Designing a nanobody against an HPt domain

How does a binder grip a helical surface where greasy side chains lie among charged ones? It has to cover leucines and alanine without stranding nearby glutamates, lysine and arginine, which give up water reluctantly unless offered a polar partner. That is the problem posed by this site on an HPt domain-containing protein from unclassified Bacteroidota.

Target sequence: MSTQEPKPYNLKKLSGFLGDDPQQVVEMIGLFLETIPPELVLLKENAARGCFDEVATIAHRIKPSLDVFDLQQAMKVIRTLELFSKDGATQREVPALVEELTVTLQYALKIMADELRH

Starting nanobody: EVQLQASGGGLVQAGGSLRLSCAASGRTLSINATAWFRQAPGKEREFVTAITRRLGRTSYTDSVKGRFTISRDNAKNTVYLEMNSLKPEDTAVYYCATIYYNISGNYPNEDEYDYWGQGTQVTVSS

Computed backbone of the complex, before any changes:
Amino acid sequence: MSTQEPKPYNLKKLSGFLGDDPQQVVEMIGLFLETIPPELVLLKENAARGCFDEVATIAHRIKPSLDVFDLQQAMKVIRTLELFSKDGATQREVPALVEELTVTLQYALKIMADELRH
Amino acid sequence: EVQLQASGGGLVQAGGSLRLSCAASGRTLSINATAWFRQAPGKEREFVTAITRRLGRTSYTDSVKGRFTISRDNAKNTVYLEMNSLKPEDTAVYYCATIYYNISGNYPNEDEYDYWGQGTQVTVSS
């Protein structure tokens, strides 16, 4: 699992904000797991309907959460997604970027959920 | 691992009310959401309602909106289902289930749920 790549997130920034309280870190992971999957559904639906203003709004809304967990790969994708959603010349690329973001975040969410079980 | 105990079922007249409880034990901080499903005799199990642990977001199947209310008490690790204005069509075994995370964002999908309680029978007479 982790032999090829480091973990897709790290908790240093979050822990620092929370005074290194393990219970608060667990609560924030749980909140992230509660909130991100519905946002990905909304991204897919709006991209499929060509509602690119809404895609940009959703992408902008979830970026701070990705930053707090230091999800570097997802941050790269979501920045491109937001930029391309705002520009008519690049909007046709948006559905593929939403799919890439979805795959990237679902992988991270699975690992977070597995660690929360411990 | 999480263990779930559903209770509160019984026999009630149409128009009546019942309150179901789903008590969780074990690794309860890992629970993302709790849902109620029901299965009437000879039918497929169907989604009724769900509530998320931390934000308390709810969803309901259309046939119970306005009649059923899901709630949670995280201090007691218990989820409640208040069922009002009960109809004979609500007769079923009611199951509670929990999920660690919901990849699809689709709380009605029973395949996403990790742990299931034993059912509690609800019977609504005409």

All structures and binding effects here are computed, not measured. Residues are numbered sequentially along each chain, not by an antibody scheme. Every mutation is in the binder and is compared with the reference, the best design so far.

1. S104, in CDR3, only grazes target V41. After S104N, how well does the nanobody bind? Prediction: probably better than before. Asparagine makes the same faint contact, so the contacts do not explain the gain. S104N joins the reference.

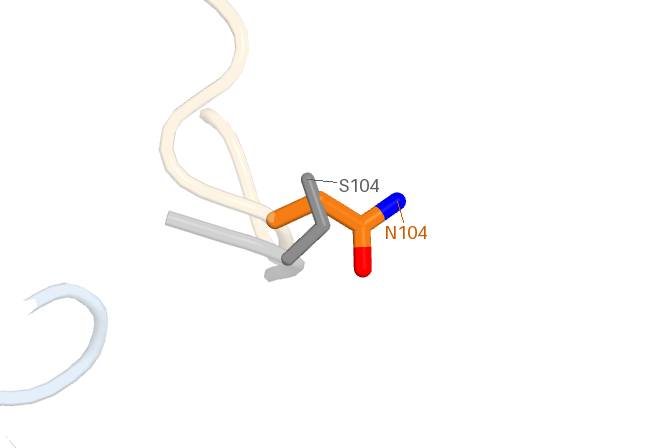
S104N, with no target residue near enough to draw; close-ups show the old side chain in gray, the new in orange and target residues in blue. These views use one predicted model apiece and draw its polar contacts as dashes; the text goes by what most predictions agree on, which may be fewer bonds.

2. R54, in CDR2, forms a salt bridge with target E27, hydrogen-bonds to that residue's backbone and lies against G30 and L31, while its own backbone bonds to target E34. What effect does R54K have on affinity? Prediction: affinity decreases. The variant has no reliable modelled placement. Lysine keeps the charge, which suggests that arginine's reach and flat, multi-donor guanidinium group also matter.

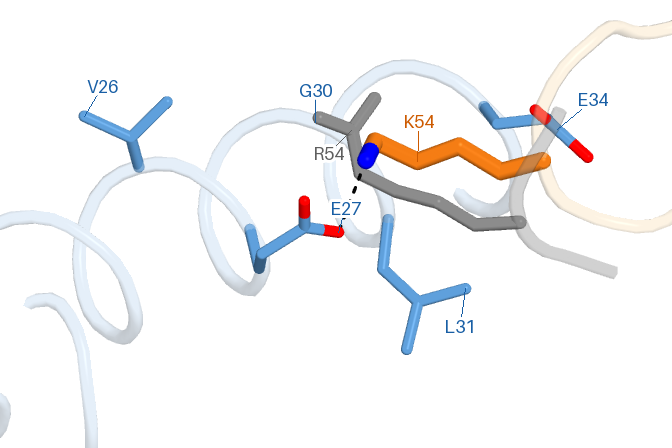
R54K with target V26, E27, G30, L31 and E34.

3. Y101, in CDR3, rests on target L33, P37, L109 and A113. How would you characterise the effect of Y101W? Prediction: unfavourable, as binding suffers. No trustworthy arrangement of the complex emerges. The larger double ring may fit poorly among these nonpolar side chains.

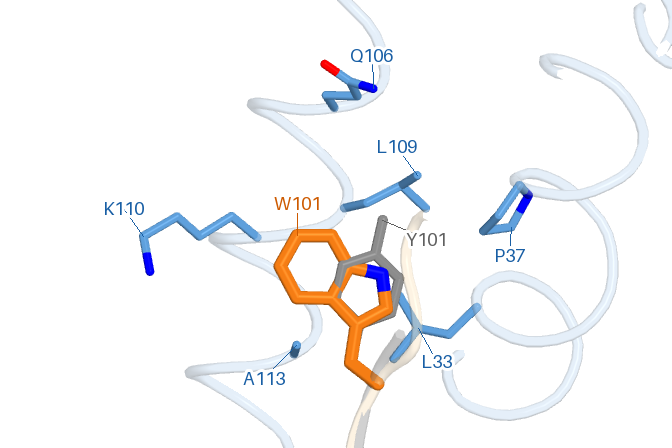
Y101W with target L33, P37, Q106, L109, K110 and A113.

4. N104 sits at the fringe, just brushing target V41. Which binds more strongly, N104F or the reference? Prediction: the reference, by a wide margin. The variant cannot be positioned with confidence. A nearby valine might seem to invite a hydrophobic partner, but this spot apparently accommodates small polar side chains far better than a phenyl ring.

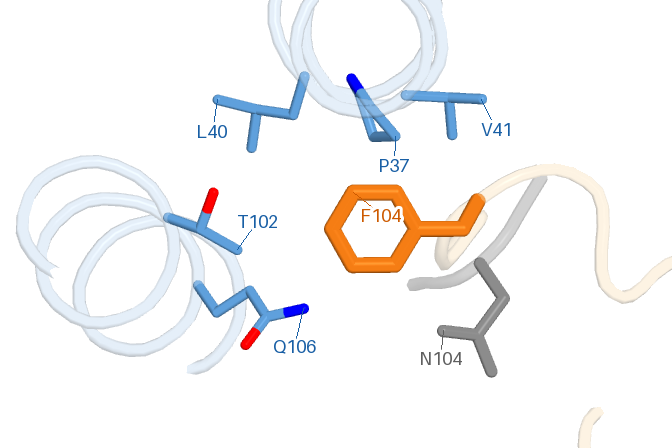
N104F with target P37, L40, V41, T102 and Q106.

5. I103, in CDR3, leans on target Q106. How does I103T change affinity? Prediction: it probably raises it. Threonine only skims target P37 and Q106, but hydrogen bonds appear elsewhere, from binder R27 to the backbone of target R117 and from binder Y100 to target D114. A smaller, more polar residue may suit the neighbouring glutamine and let the loops settle. I103T is carried forward.

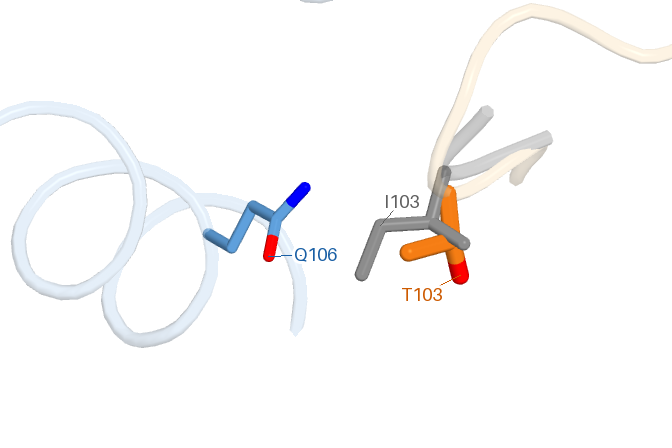
I103T with target Q106.

6. Y100, in CDR3, lies against target A113 and R117 and hydrogen-bonds to target D114 and R117. After Y100P, how well does the nanobody bind? Prediction: probably far less well. Proline keeps only the packing against R117, and binder R53 loses its backbone bond to target E34. The binder's own D114 gains a salt bridge with target R117, evidently too little compensation. Proline removes both ring and hydroxyl, and may also distort the loop.

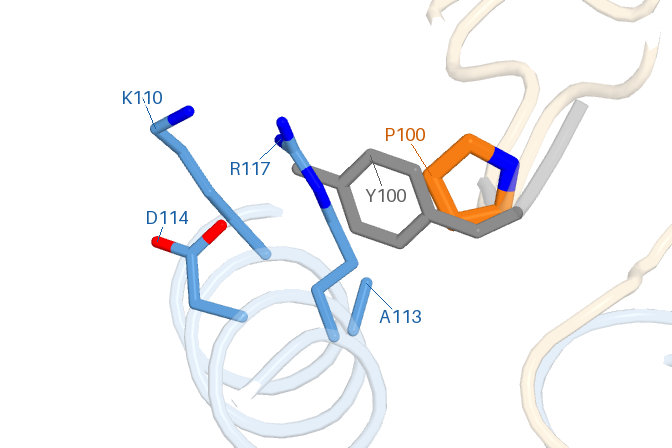
Y100P with target K110, A113, D114 and R117.

7. R54 pairs with target E27, covers G30 and L31, and bonds through its backbone to E34. What effect does R54N have on affinity? Prediction: affinity decreases. Asparagine keeps the backbone bond and adds packing and another hydrogen bond to target E34, but gives up the other three residues. Binder R53 also loses its bond to E34. A short, neutral amide seems unable to replace a long, charged side chain.

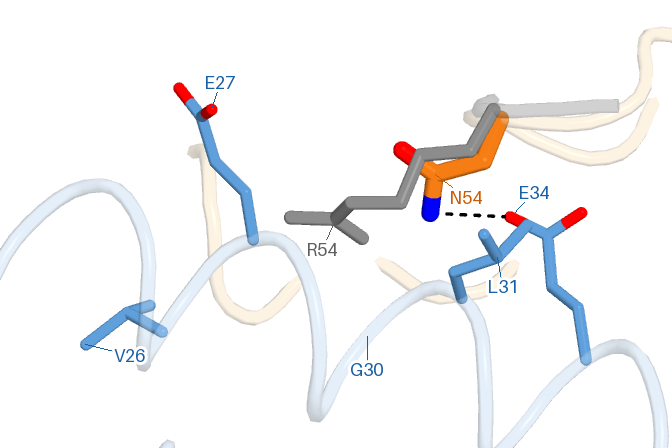
R54N with target V26, E27, G30, L31 and E34.

8. S30, in CDR1, has only glancing contact with target L116. How would you characterise the effect of S30G? Prediction: unfavourable for binding. Glycine grazes L116 too, but binder Y100 loses its packing on target A113 and its hydrogen bonds to target D114 and R117, while binder D114 gains a salt bridge with R117. A more flexible CDR1 may unsettle the adjacent CDR3.

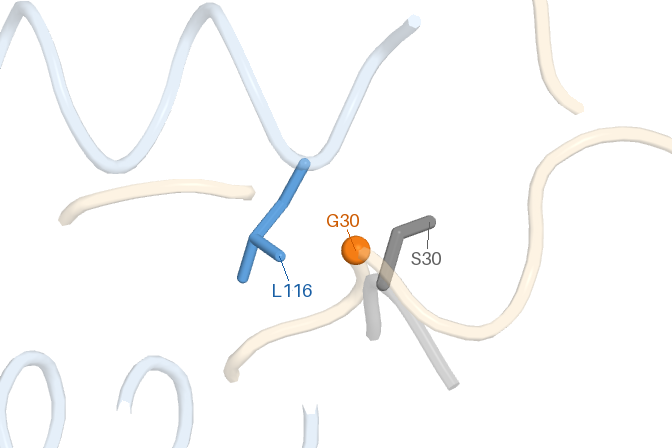
S30G with target L116.

9. T103 lightly touches target P37 and Q106. Which binds more strongly, T103F or the reference? Prediction: the reference. Phenylalanine makes a backbone hydrogen bond to target Q106, but its ring finds no steady packing. With isoleucine also behind threonine, this position appears to disfavour hydrophobic bulk.

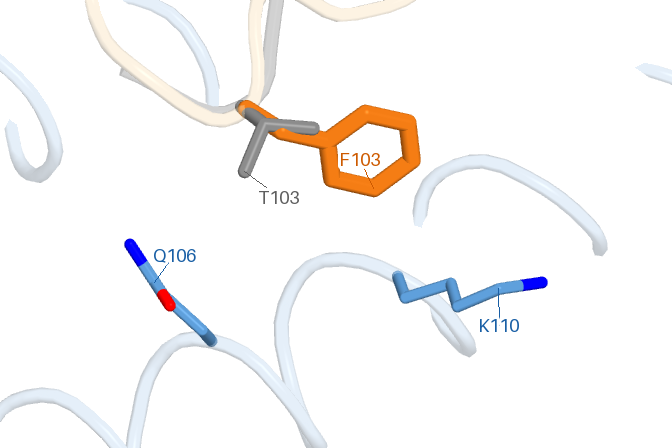
T103F with target Q106 and K110.

10. N32, in CDR1, is just within reach of target L33 and E34. How does N32L change affinity? Prediction: it probably raises it. Leucine settles against both residues, plausibly matching L33 and the hydrocarbon stem of E34. Meanwhile binder Y101 leaves target L33 and gains a hydrogen bond to the backbone of target Q106. N32L enters the reference.

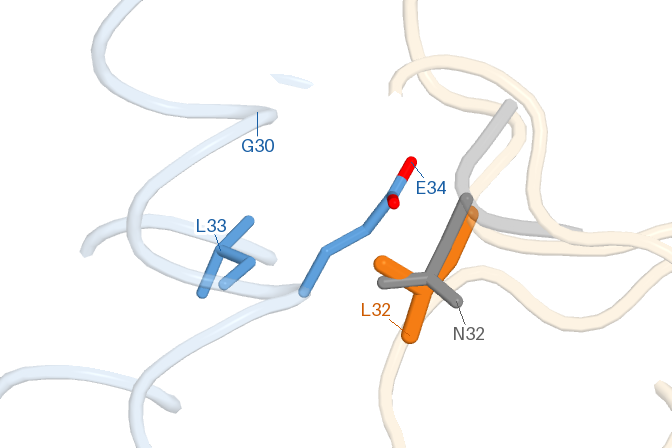
N32L with target G30, L33 and E34.

11. R54 still holds its salt bridge to target E27, its packing on G30 and L31, and its backbone bond to E34. After R54H, how well does the nanobody bind? Prediction: probably far less well. Histidine keeps the packing and backbone bond and also touches E34, but offers E27 only a hydrogen bond. Binder S30 loses its packing on target L116, and binder R53 its bond to target E34. Taken with lysine and asparagine, this suggests that length, charge and guanidinium shape are needed together.

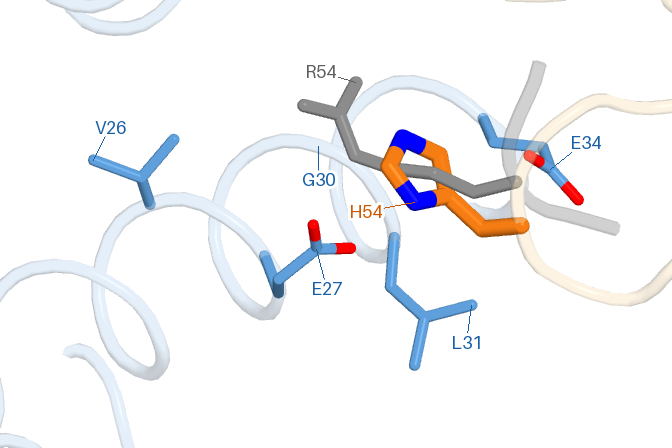
R54H with target V26, E27, G30, L31 and E34.

12. Y101 now hydrogen-bonds to the backbone of target Q106 and nestles against L109, K110 and A113. What effect does Y101Q have on affinity? Prediction: affinity decreases sharply. Glutamine merely brushes target K110, A113 and D114. Binder L32 and R53 lose their contacts with target E34, and binder Y115 its hydrogen bond to target R117. Tyrosine seems to be an anchor of well-matched size, which neither a slim amide nor tryptophan replaces.

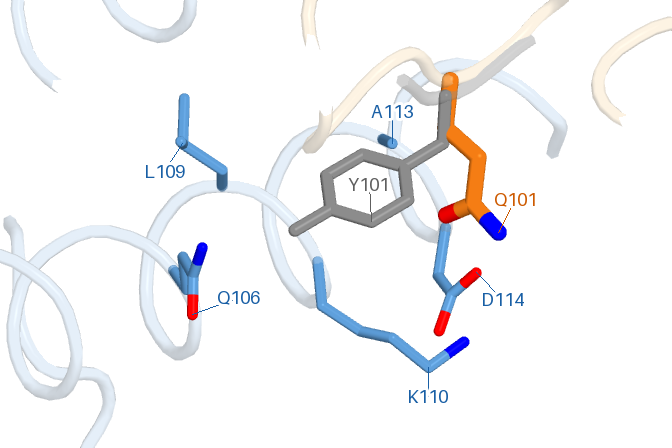
Y101Q with target Q106, L109, K110, A113 and D114.

13. R57, in CDR2, skims target E34, T35 and P38. How would you characterise the effect of R57F? Prediction: unfavourable, with weaker binding. Phenylalanine makes no lasting contact with the target. Arginine's charge may help near E34 even without a salt bridge.

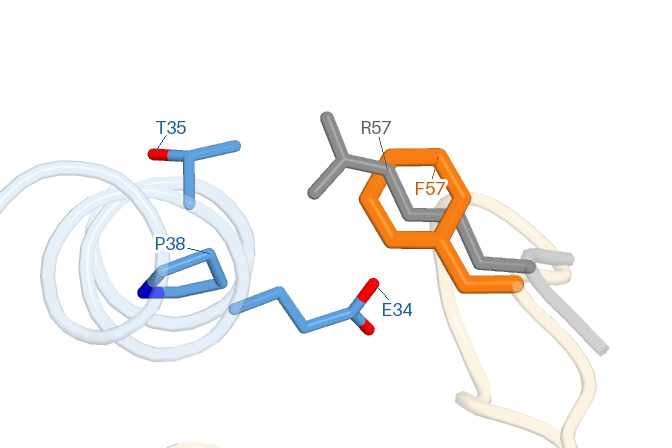
R57F with target E34, T35 and P38.

14. L55, in CDR2, sits against target L31 and E34, and its backbone hydrogen-bonds to E34. Which binds more strongly, L55I or the reference? Prediction: neither, as they look equivalent. Isoleucine keeps both interactions with E34 and trades target L31 for T35, apparently an even exchange. The reference keeps leucine.

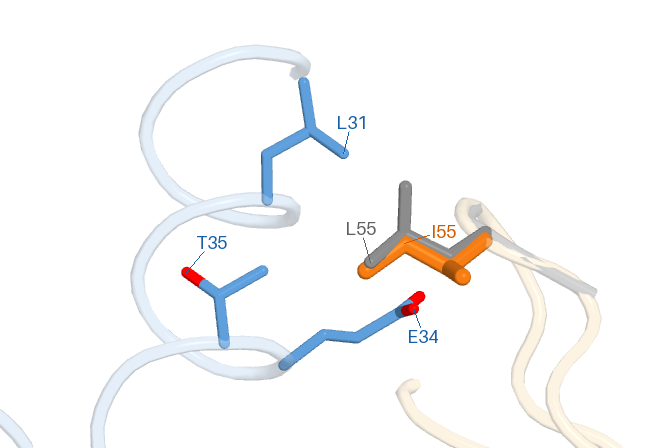
L55I with target L31, E34 and T35.

15. L32 is in close contact with target L33 and E34. How does L32Y change affinity? Prediction: it probably lowers it greatly. No dependable bound structure is obtained. A space that suits leucine may be too tight for a long, rigid aromatic side chain.

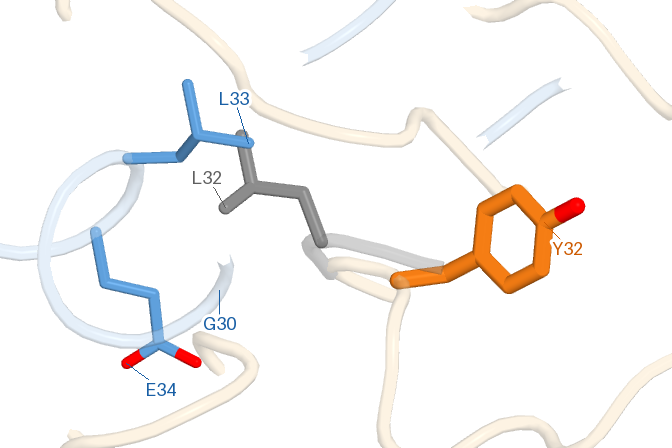
L32Y, laid onto the earlier design's pose, with target G30, L33 and E34.

The best design overall combines S104N, I103T and N32L. It is predicted to bind far better than the starting nanobody, and its interface is modelled with confidence.

Final nanobody: EVQLQASGGGLVQAGGSLRLSCAASGRTLSILATAWFRQAPGKEREFVTAITRRLGRTSYTDSVKGRFTISRDNAKNTVYLEMNSLKPEDTAVYYCATIYYNTNGNYPNEDEYDYWGQGTQVTVSS

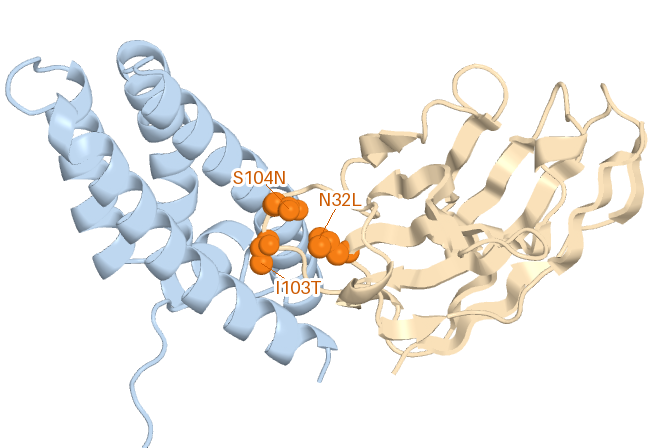
The whole final complex, with the target pale blue, the binder pale orange and side chains that differ from the start as orange spheres.

What does this target want from a binder? Along the helix bearing target E27 and E34, the predictions favour arginine at binder position 54, pairing with E27 and covering G30 and L31. Target E34 is a hub for hydrogen bonds from binder T52 and the backbone of residues 53 to 55. Leucine suits binder position 32, against target L33 and E34, while leucine or isoleucine serves at 55.

On the other helix, they favour two tyrosines. Binder Y101 covers target L109, K110 and A113 and bonds to the backbone of Q106, while binder Y100 rests on target A113 and R117 and bonds to target D114. At the edges, they prefer modest polar residues at binder positions 30, 103 and 104 (serine, threonine and asparagine) and arginine at 57.

The predictions argue against aromatic rings at binder positions 32, 57, 103 and 104, against proline at 100 or glycine at 30, and against replacing R54 or Y101, even with a chemically similar residue.